Target, a Stenotrophomonas RelE/ParE family toxin of a type II toxin-antitoxin system: MKHEVDSSDNSNSKKPLELVFVGRAEKELKQVLQDLPKHRAKQVINCIEYLLARQPPNLEIGHLHVSKNQTAMAMKLQGSPAVRVVFTTKEDGKIHILHVCKKTAEGTDQALIRTVELRLKAL

Starting nanobody (VHH): EVQLVESGGGLVQPGRSLTLSCAASGSTFSSVAMGWYRQAPGKQRELVAAIFPSITLYADSVKGRFTISRDNAKNSIYLQMNSLRPEDTALYYCARDGLGLGPGVYWGQGTQVTVSS

The site is largely helical. Target Leu19, Phe21, Leu29, Leu33, Ile45, Ile48 and Leu52 provide hydrophobic surface, while target Glu26, Lys38, Lys42 and Glu49 supply charges. Target Asp9 and Pro16 extend the site toward the N-terminus. All structures and binding effects described here are predicted by computation, not measured. Numbering is sequential along each chain, and residues not assigned to the target are the nanobody's.

Initially, Phe52 and Ile55 of CDR2 lie against the hydrophobic surface, and Ser54 hydrogen-bonds to target Glu26. The backbone of Ala33 in CDR1 bonds to target Glu49, and Pro103 in CDR3 rests on target Tyr50.

The first candidate combines V32A, F52L, G102Q and P103M, and its predicted binding is weaker than that of the starting design. Val32 and Gly102 only graze the target, whereas Phe52 contacts target Leu19, Ile45, Ile48, Glu49 and Leu52. Losing that ring or Pro103 may be responsible, but the candidate has no reliable pose and the mutations cannot be separated.

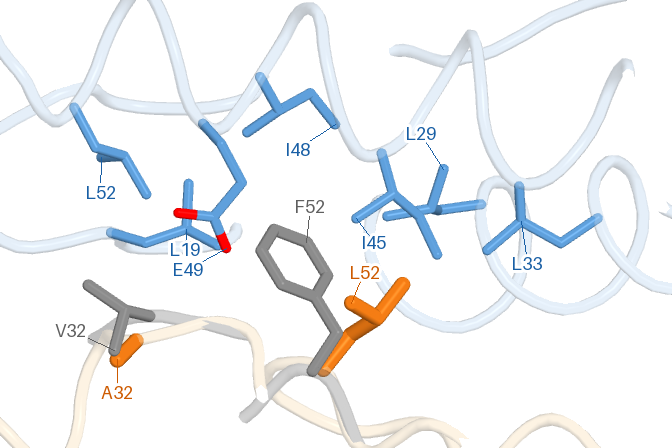
F52L and V32A overlaid on the earlier pose near target Leu19, Ile45 and Glu49, with old side chains gray, new ones orange and target residues blue. These views use one predicted model apiece and draw its polar contacts as dashes; the text counts only contacts that most of the models share.

F52I alone scores far below the starting design. Isoleucine is hydrophobic too, yet the nanobody can no longer be placed with confidence. A smaller, branched side chain probably cannot span the surface between target Leu19 and Ile45 as the flat aromatic ring does.

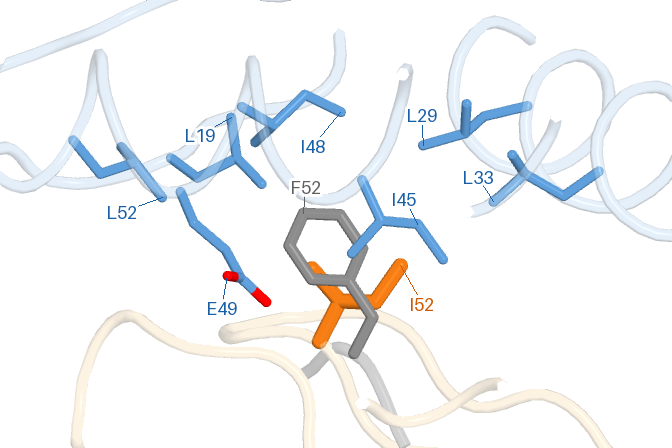
F52I among target Leu19, Ile45, Ile48 and Leu52.

With P103F, predicted affinity decreases sharply. Phenylalanine could in principle stack against target Tyr50, where proline rests, but no dependable pose emerges. This part of CDR3 may need the compact shape or backbone restraint of proline.

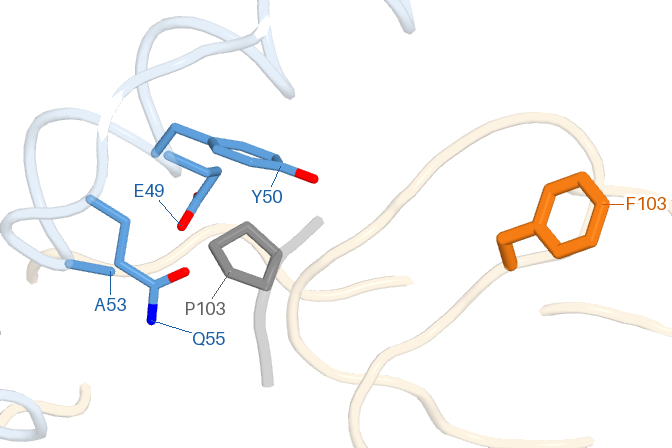
P103F on the earlier pose, beside target Glu49 and Tyr50.

The candidate carrying S31D, V32A, G98N and P103G is a poorer predicted binder than the starting design. Of the replaced residues, only Pro103 makes substantial contact. Glycine could loosen CDR3, and Asp31 could bring negative charge near target Glu18, although the uncertain pose confirms neither idea.

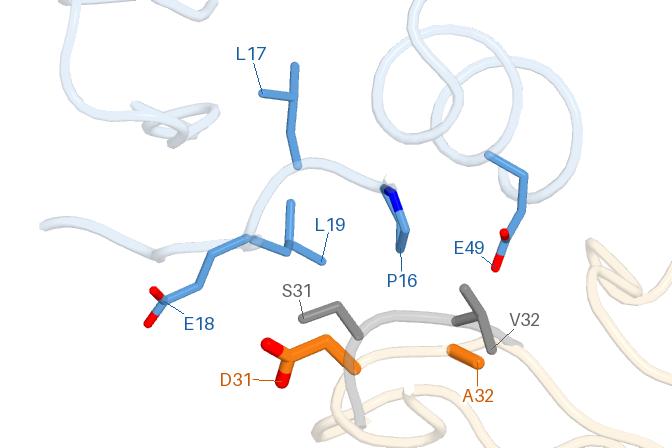
S31D and V32A on the earlier pose, near target Glu18, Leu19 and Glu49.

With L101R, predicted affinity increases greatly, and this becomes the best design so far. Leu101 in CDR3 only brushes target Lys42, Asn46 and Tyr50, whereas the longer, polar arginine hydrogen-bonds to the backbone of target Asp9. The nanobody shifts: Arg96 forms a salt bridge with target Asp9, the Thr56 backbone bonds to target Gln34, and Asp97 meets target Glu49, while Leu99 leaves target Lys42. The gain plausibly reflects this wider polar network.

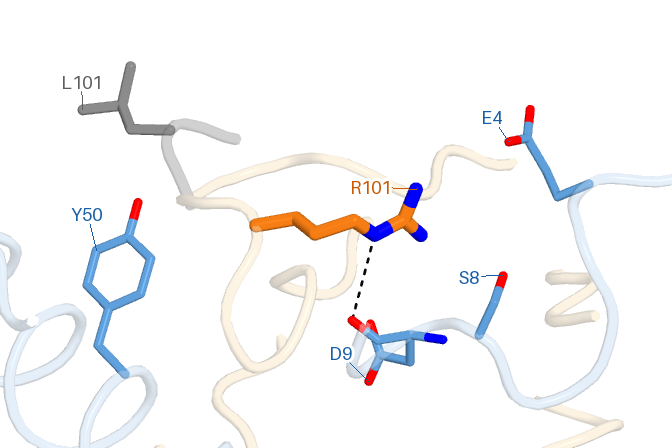
L101R near target Ser8 and Asp9, with the old binder overlaid on the new pose.

Adding L99S and P103G makes predicted binding much weaker. In the best design so far, Leu99 lies against target Pro16 and Glu49 and makes a backbone hydrogen bond to target Asp9, while Pro103 makes only light contact. The candidate has no trustworthy pose, perhaps because it both sheds nonpolar surface and makes CDR3 more flexible.

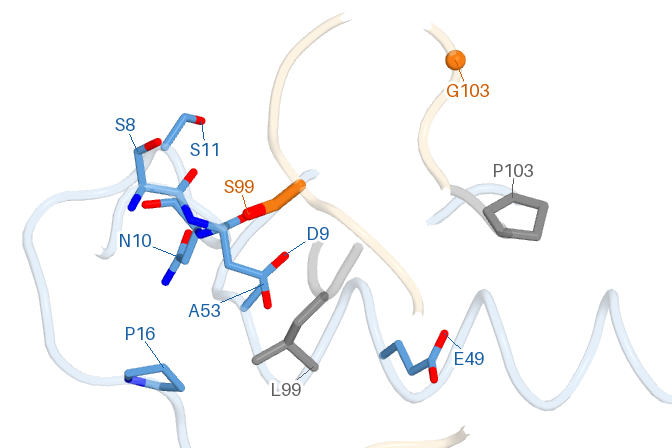
L99S and P103G on the earlier pose, near target Asp9, Pro16 and Glu49.

R101N is far inferior by the score, and its binding mode is unresolved. Asparagine can donate hydrogen bonds but is short and neutral, which suggests that engaging target Asp9 depends on the reach or charge of arginine.

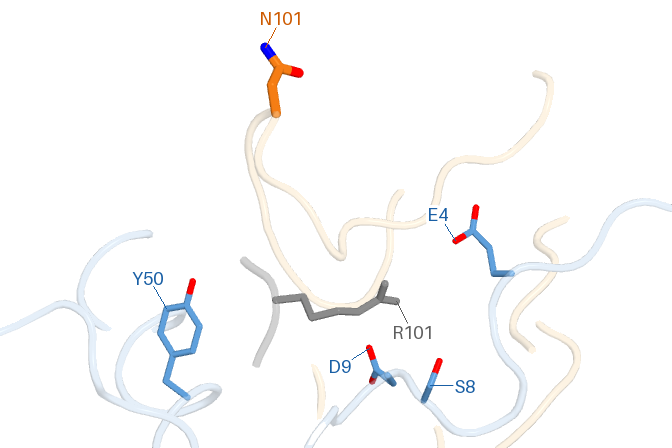
R101N on the earlier pose, near target Glu4, Ser8 and Asp9.

L99Y with G102V gives a much poorer predicted binder. Tyrosine adds bulk where Leu99 meets target Pro16 and Glu49, and valine replaces a glycine that skims target Asn46 and Tyr50. Either could distort CDR3, but the modelled complex is too uncertain to tell.

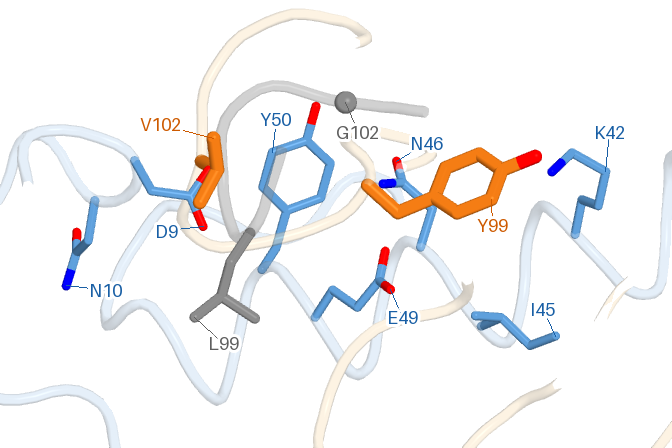
L99Y and G102V on the earlier pose, near target Asp9, Asn46 and Tyr50.

The combination of F29Y, A33L, L99P and G100Y scores above the best design so far and is carried forward. Phe29 has no consistent contact, whereas Tyr29 touches target Pro16 and hydrogen-bonds to the backbone of target Leu17. Pro99 and Tyr100 also gather around target Pro16, whose nonpolar ring suits such partners. Leu33 keeps the backbone bond to target Glu49 and reaches target Lys42 and Ile45. The pose shifts, losing the Thr56 bond, the Arg96 salt bridge and contact between Leu57 and target Leu33. The added packing seems to outweigh these losses, though no single mutation can be credited.

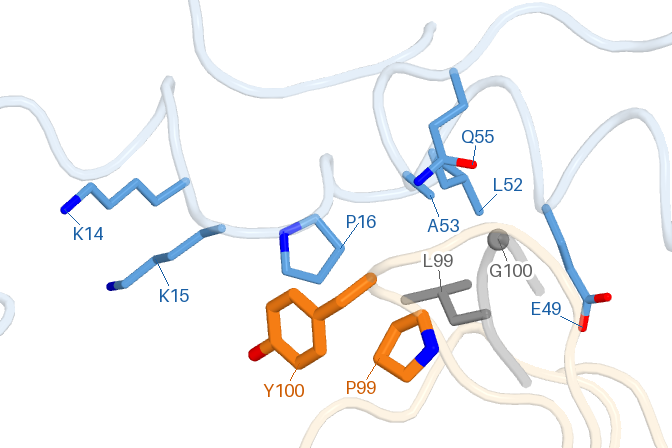
L99P and G100Y near target Lys15, Pro16 and Glu49.

Predicted affinity decreases steeply with Y29M, F52E, I55V and D97R, and no convincing pose remains. Glu52 is a likely cause, since it puts a charge where phenylalanine covers target Leu19, Ile45 and Ile48. However, the candidate also removes the Tyr29 ring, shortens Ile55 and reverses the charge beside target Glu49.

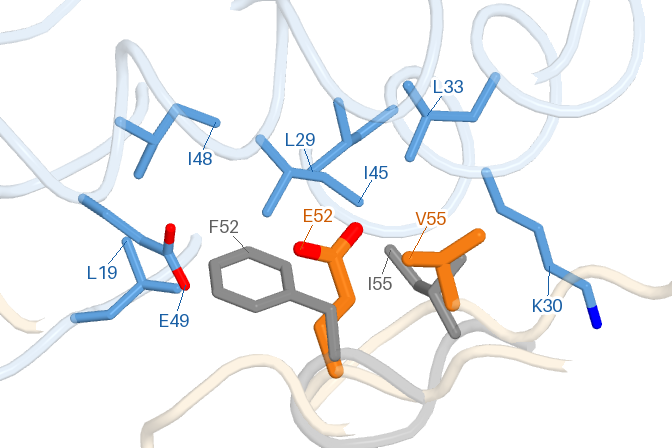
F52E and I55V on the earlier pose, among target Leu19, Leu29, Leu33 and Ile45.

P53V with G98N is a better predicted binder and becomes the best design so far. Pro53 scarcely reaches target Leu19, whereas Val53 settles against target Phe21, extending the hydrophobic contact of CDR2. Ser31 gains contact with target Leu19, and Tyr29 loses its hydrogen bond. Position 98 has no persistent contact before or after, so the structure points to valine, although an effect of Asn98 on loop shape is possible.

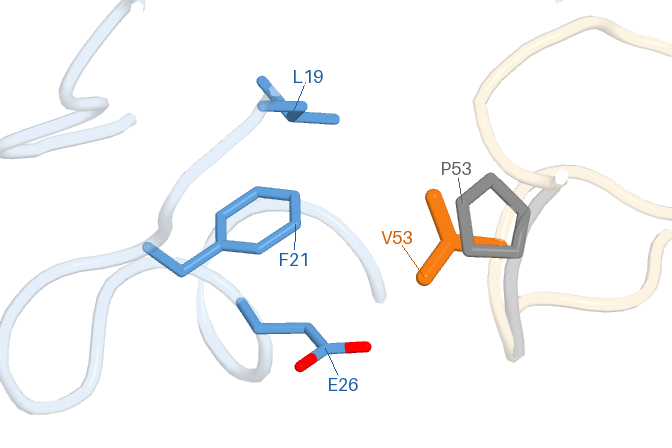
P53V beside target Leu19, Phe21 and Glu26.

Y58V leaves predicted binding essentially unchanged and is not retained. Both side chains only graze target Lys38, consistent with a peripheral CDR2 position where the aromatic ring adds little.

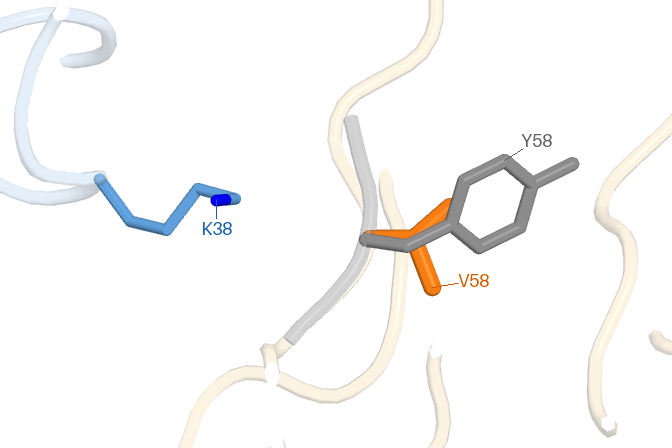
Y58V beside target Lys38.

The candidate with D97K and R101Q scores far below the best design so far. Lys97 replaces a like-charge pairing with a salt bridge to target Glu49 and also hydrogen-bonds to target Asn46. Gln101, however, gives up the salt bridge that Arg101 now makes with target Asp9, while Leu33 parts from target Lys42 and Pro103 from target Asn46. These losses apparently dominate, and the value of Lys97 alone is unknown.

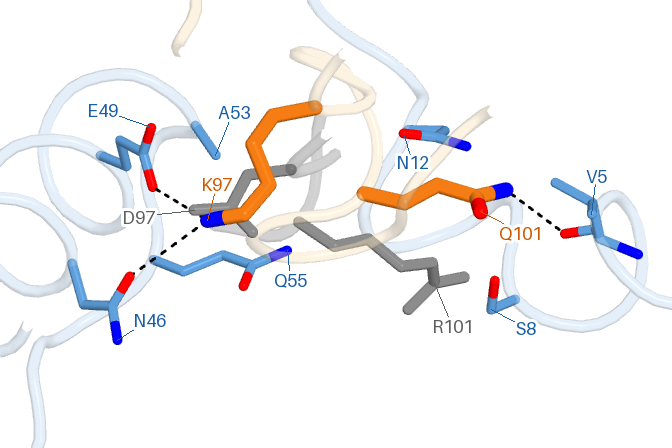
R101Q and D97K with target Ser8, Asn46, Glu49 and Gln55.

G102H is inferior by the score. Glycine lies lightly against target Glu49, Tyr50 and Ala53, but histidine finds no stable partner and the nanobody shifts. Tyr100 leaves target Pro16 and Pro103 leaves target Asn46. New contacts, including a salt bridge from Asp97 to target Lys42, do not appear to compensate. The loop may fit best with glycine here.

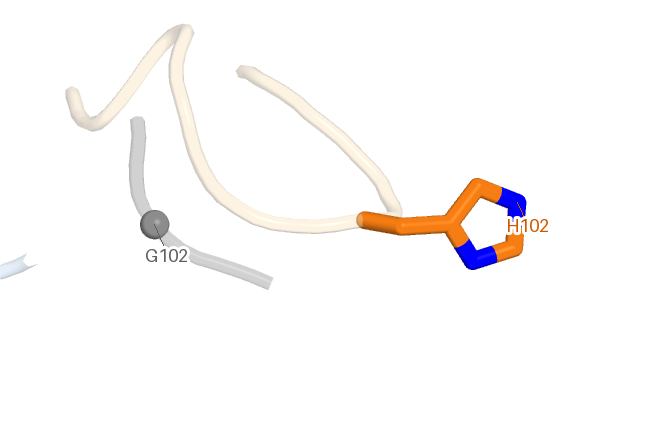
G102H with the old binder overlaid on the new pose, and no target residue close enough to draw.

Predicted binding is weaker with L57W and R101L. In CDR2, Leu57 touches target Ala41, whereas the larger tryptophan reaches target Leu33 and Ile45 in a shifted pose. Leu101 cannot keep the salt bridge to target Asp9. Despite some new contacts, Phe52 loses target Leu19, Ile55 loses target Leu33, and framework Tyr37 loses its hydrogen bond to target Lys42. Either mutation could contribute.

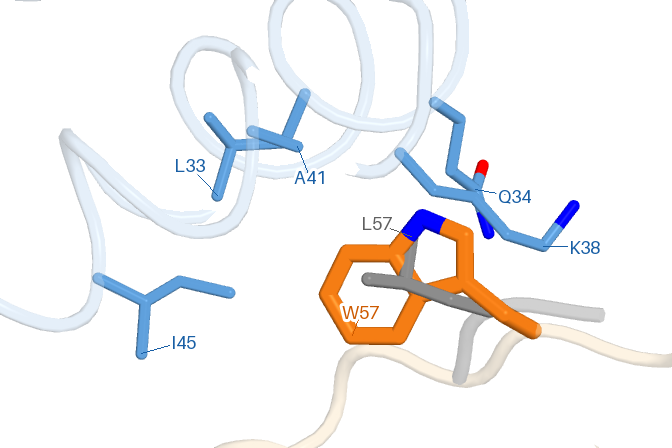
L57W among target Leu33, Ala41 and Ile45.

L57Y alone scores below the best design so far. Tyrosine gives up target Ala41 without finding another lasting contact. Asp97 and Pro99 gain interactions, but the Tyr37 hydrogen bond and the contact of Pro103 with target Asn46 disappear. Leucine seems to fit this spot better than a large aromatic residue.

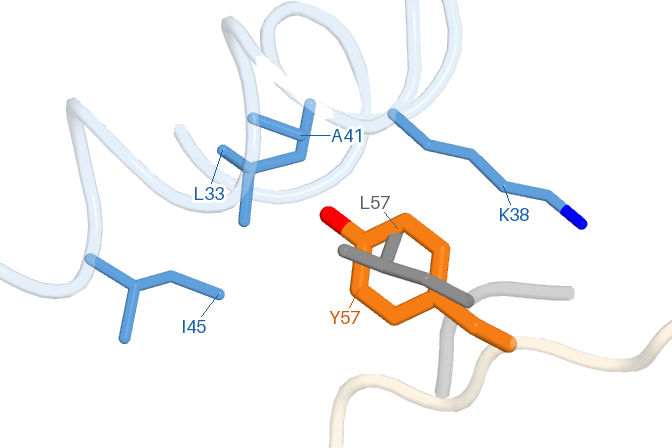
L57Y near target Lys38, Ala41 and Ile45.

With L33V and V53A, predicted affinity decreases greatly. Val33 still touches target Ile45 and Glu49 but loses the backbone hydrogen bond and contact with target Lys42, and Ala53 no longer reaches target Phe21. The pose shifts, also separating Ser31 from target Leu19 and Tyr100 from target Pro16. Shorter side chains probably underfill the interface, though their individual costs are unknown.

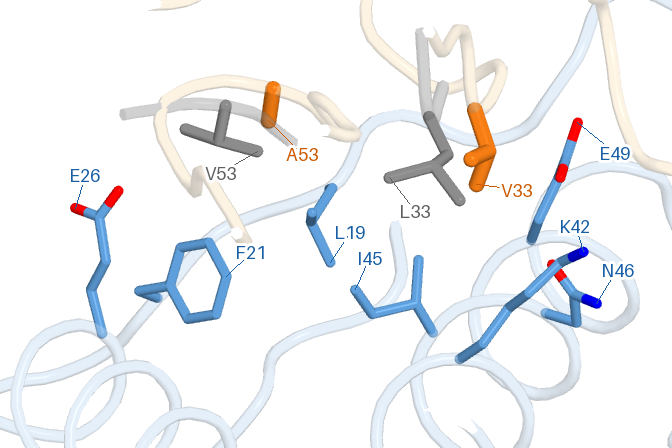
L33V and V53A with target Phe21, Lys42, Ile45 and Glu49.

L33W with P103T is a far poorer predicted binder, with no well-defined pose. Tryptophan may be too large for the space leucine fills against target Lys42 and Ile45, and threonine replaces a proline that by now contacts target Asn46, Glu49 and Tyr50.

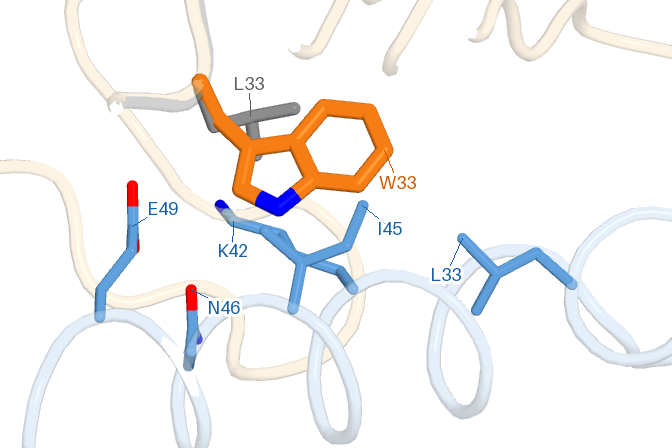
L33W on the earlier pose, near target Lys42, Ile45 and Glu49.

The best design overall carries F29Y, A33L, P53V, G98N, L99P, G100Y and L101R. Its predicted binding is much stronger than that of the starting design, and its interface is modelled with confidence.

Final sequence: EVQLVESGGGLVQPGRSLTLSCAASGSTYSSVLMGWYRQAPGKQRELVAAIFVSITLYADSVKGRFTISRDNAKNSIYLQMNSLRPEDTALYYCARDNPYRGPGVYWGQGTQVTVSS

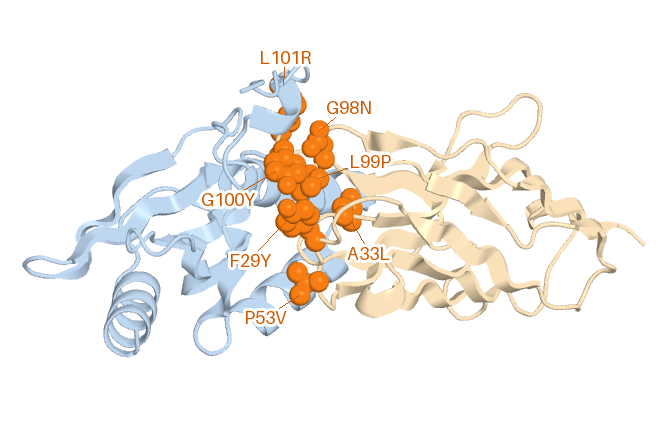
The whole final complex, with the target pale blue, the binder pale orange and side chains that differ from the start as orange spheres.

The predictions favor a binder that covers the hydrophobic surface with closely fitting side chains: aromatic Phe52 on target Leu19 and Ile45, and aliphatic Leu33 on target Lys42 and Ile45, Val53 on target Phe21, Ile55 on target Leu29 and Leu33, and Leu57 on target Ala41. Tyr29 and Tyr100 add rings against target Pro16, although they, like Leu33 and Val53, are supported only in combination with other mutations.

Among polar contacts, the predictions most clearly favor a long, positive Arg101 facing target Asp9. It is accompanied by hydrogen bonds from Ser54 to target Glu26, Tyr37 to target Lys42 and the Leu33 backbone to target Glu49, with compact Gly102 and Pro103 retained in CDR3. The predictions disfavor replacing Phe52 or Arg101, placing aromatic bulk at positions 57, 102 or 103, and shortening positions 33 and 53 together.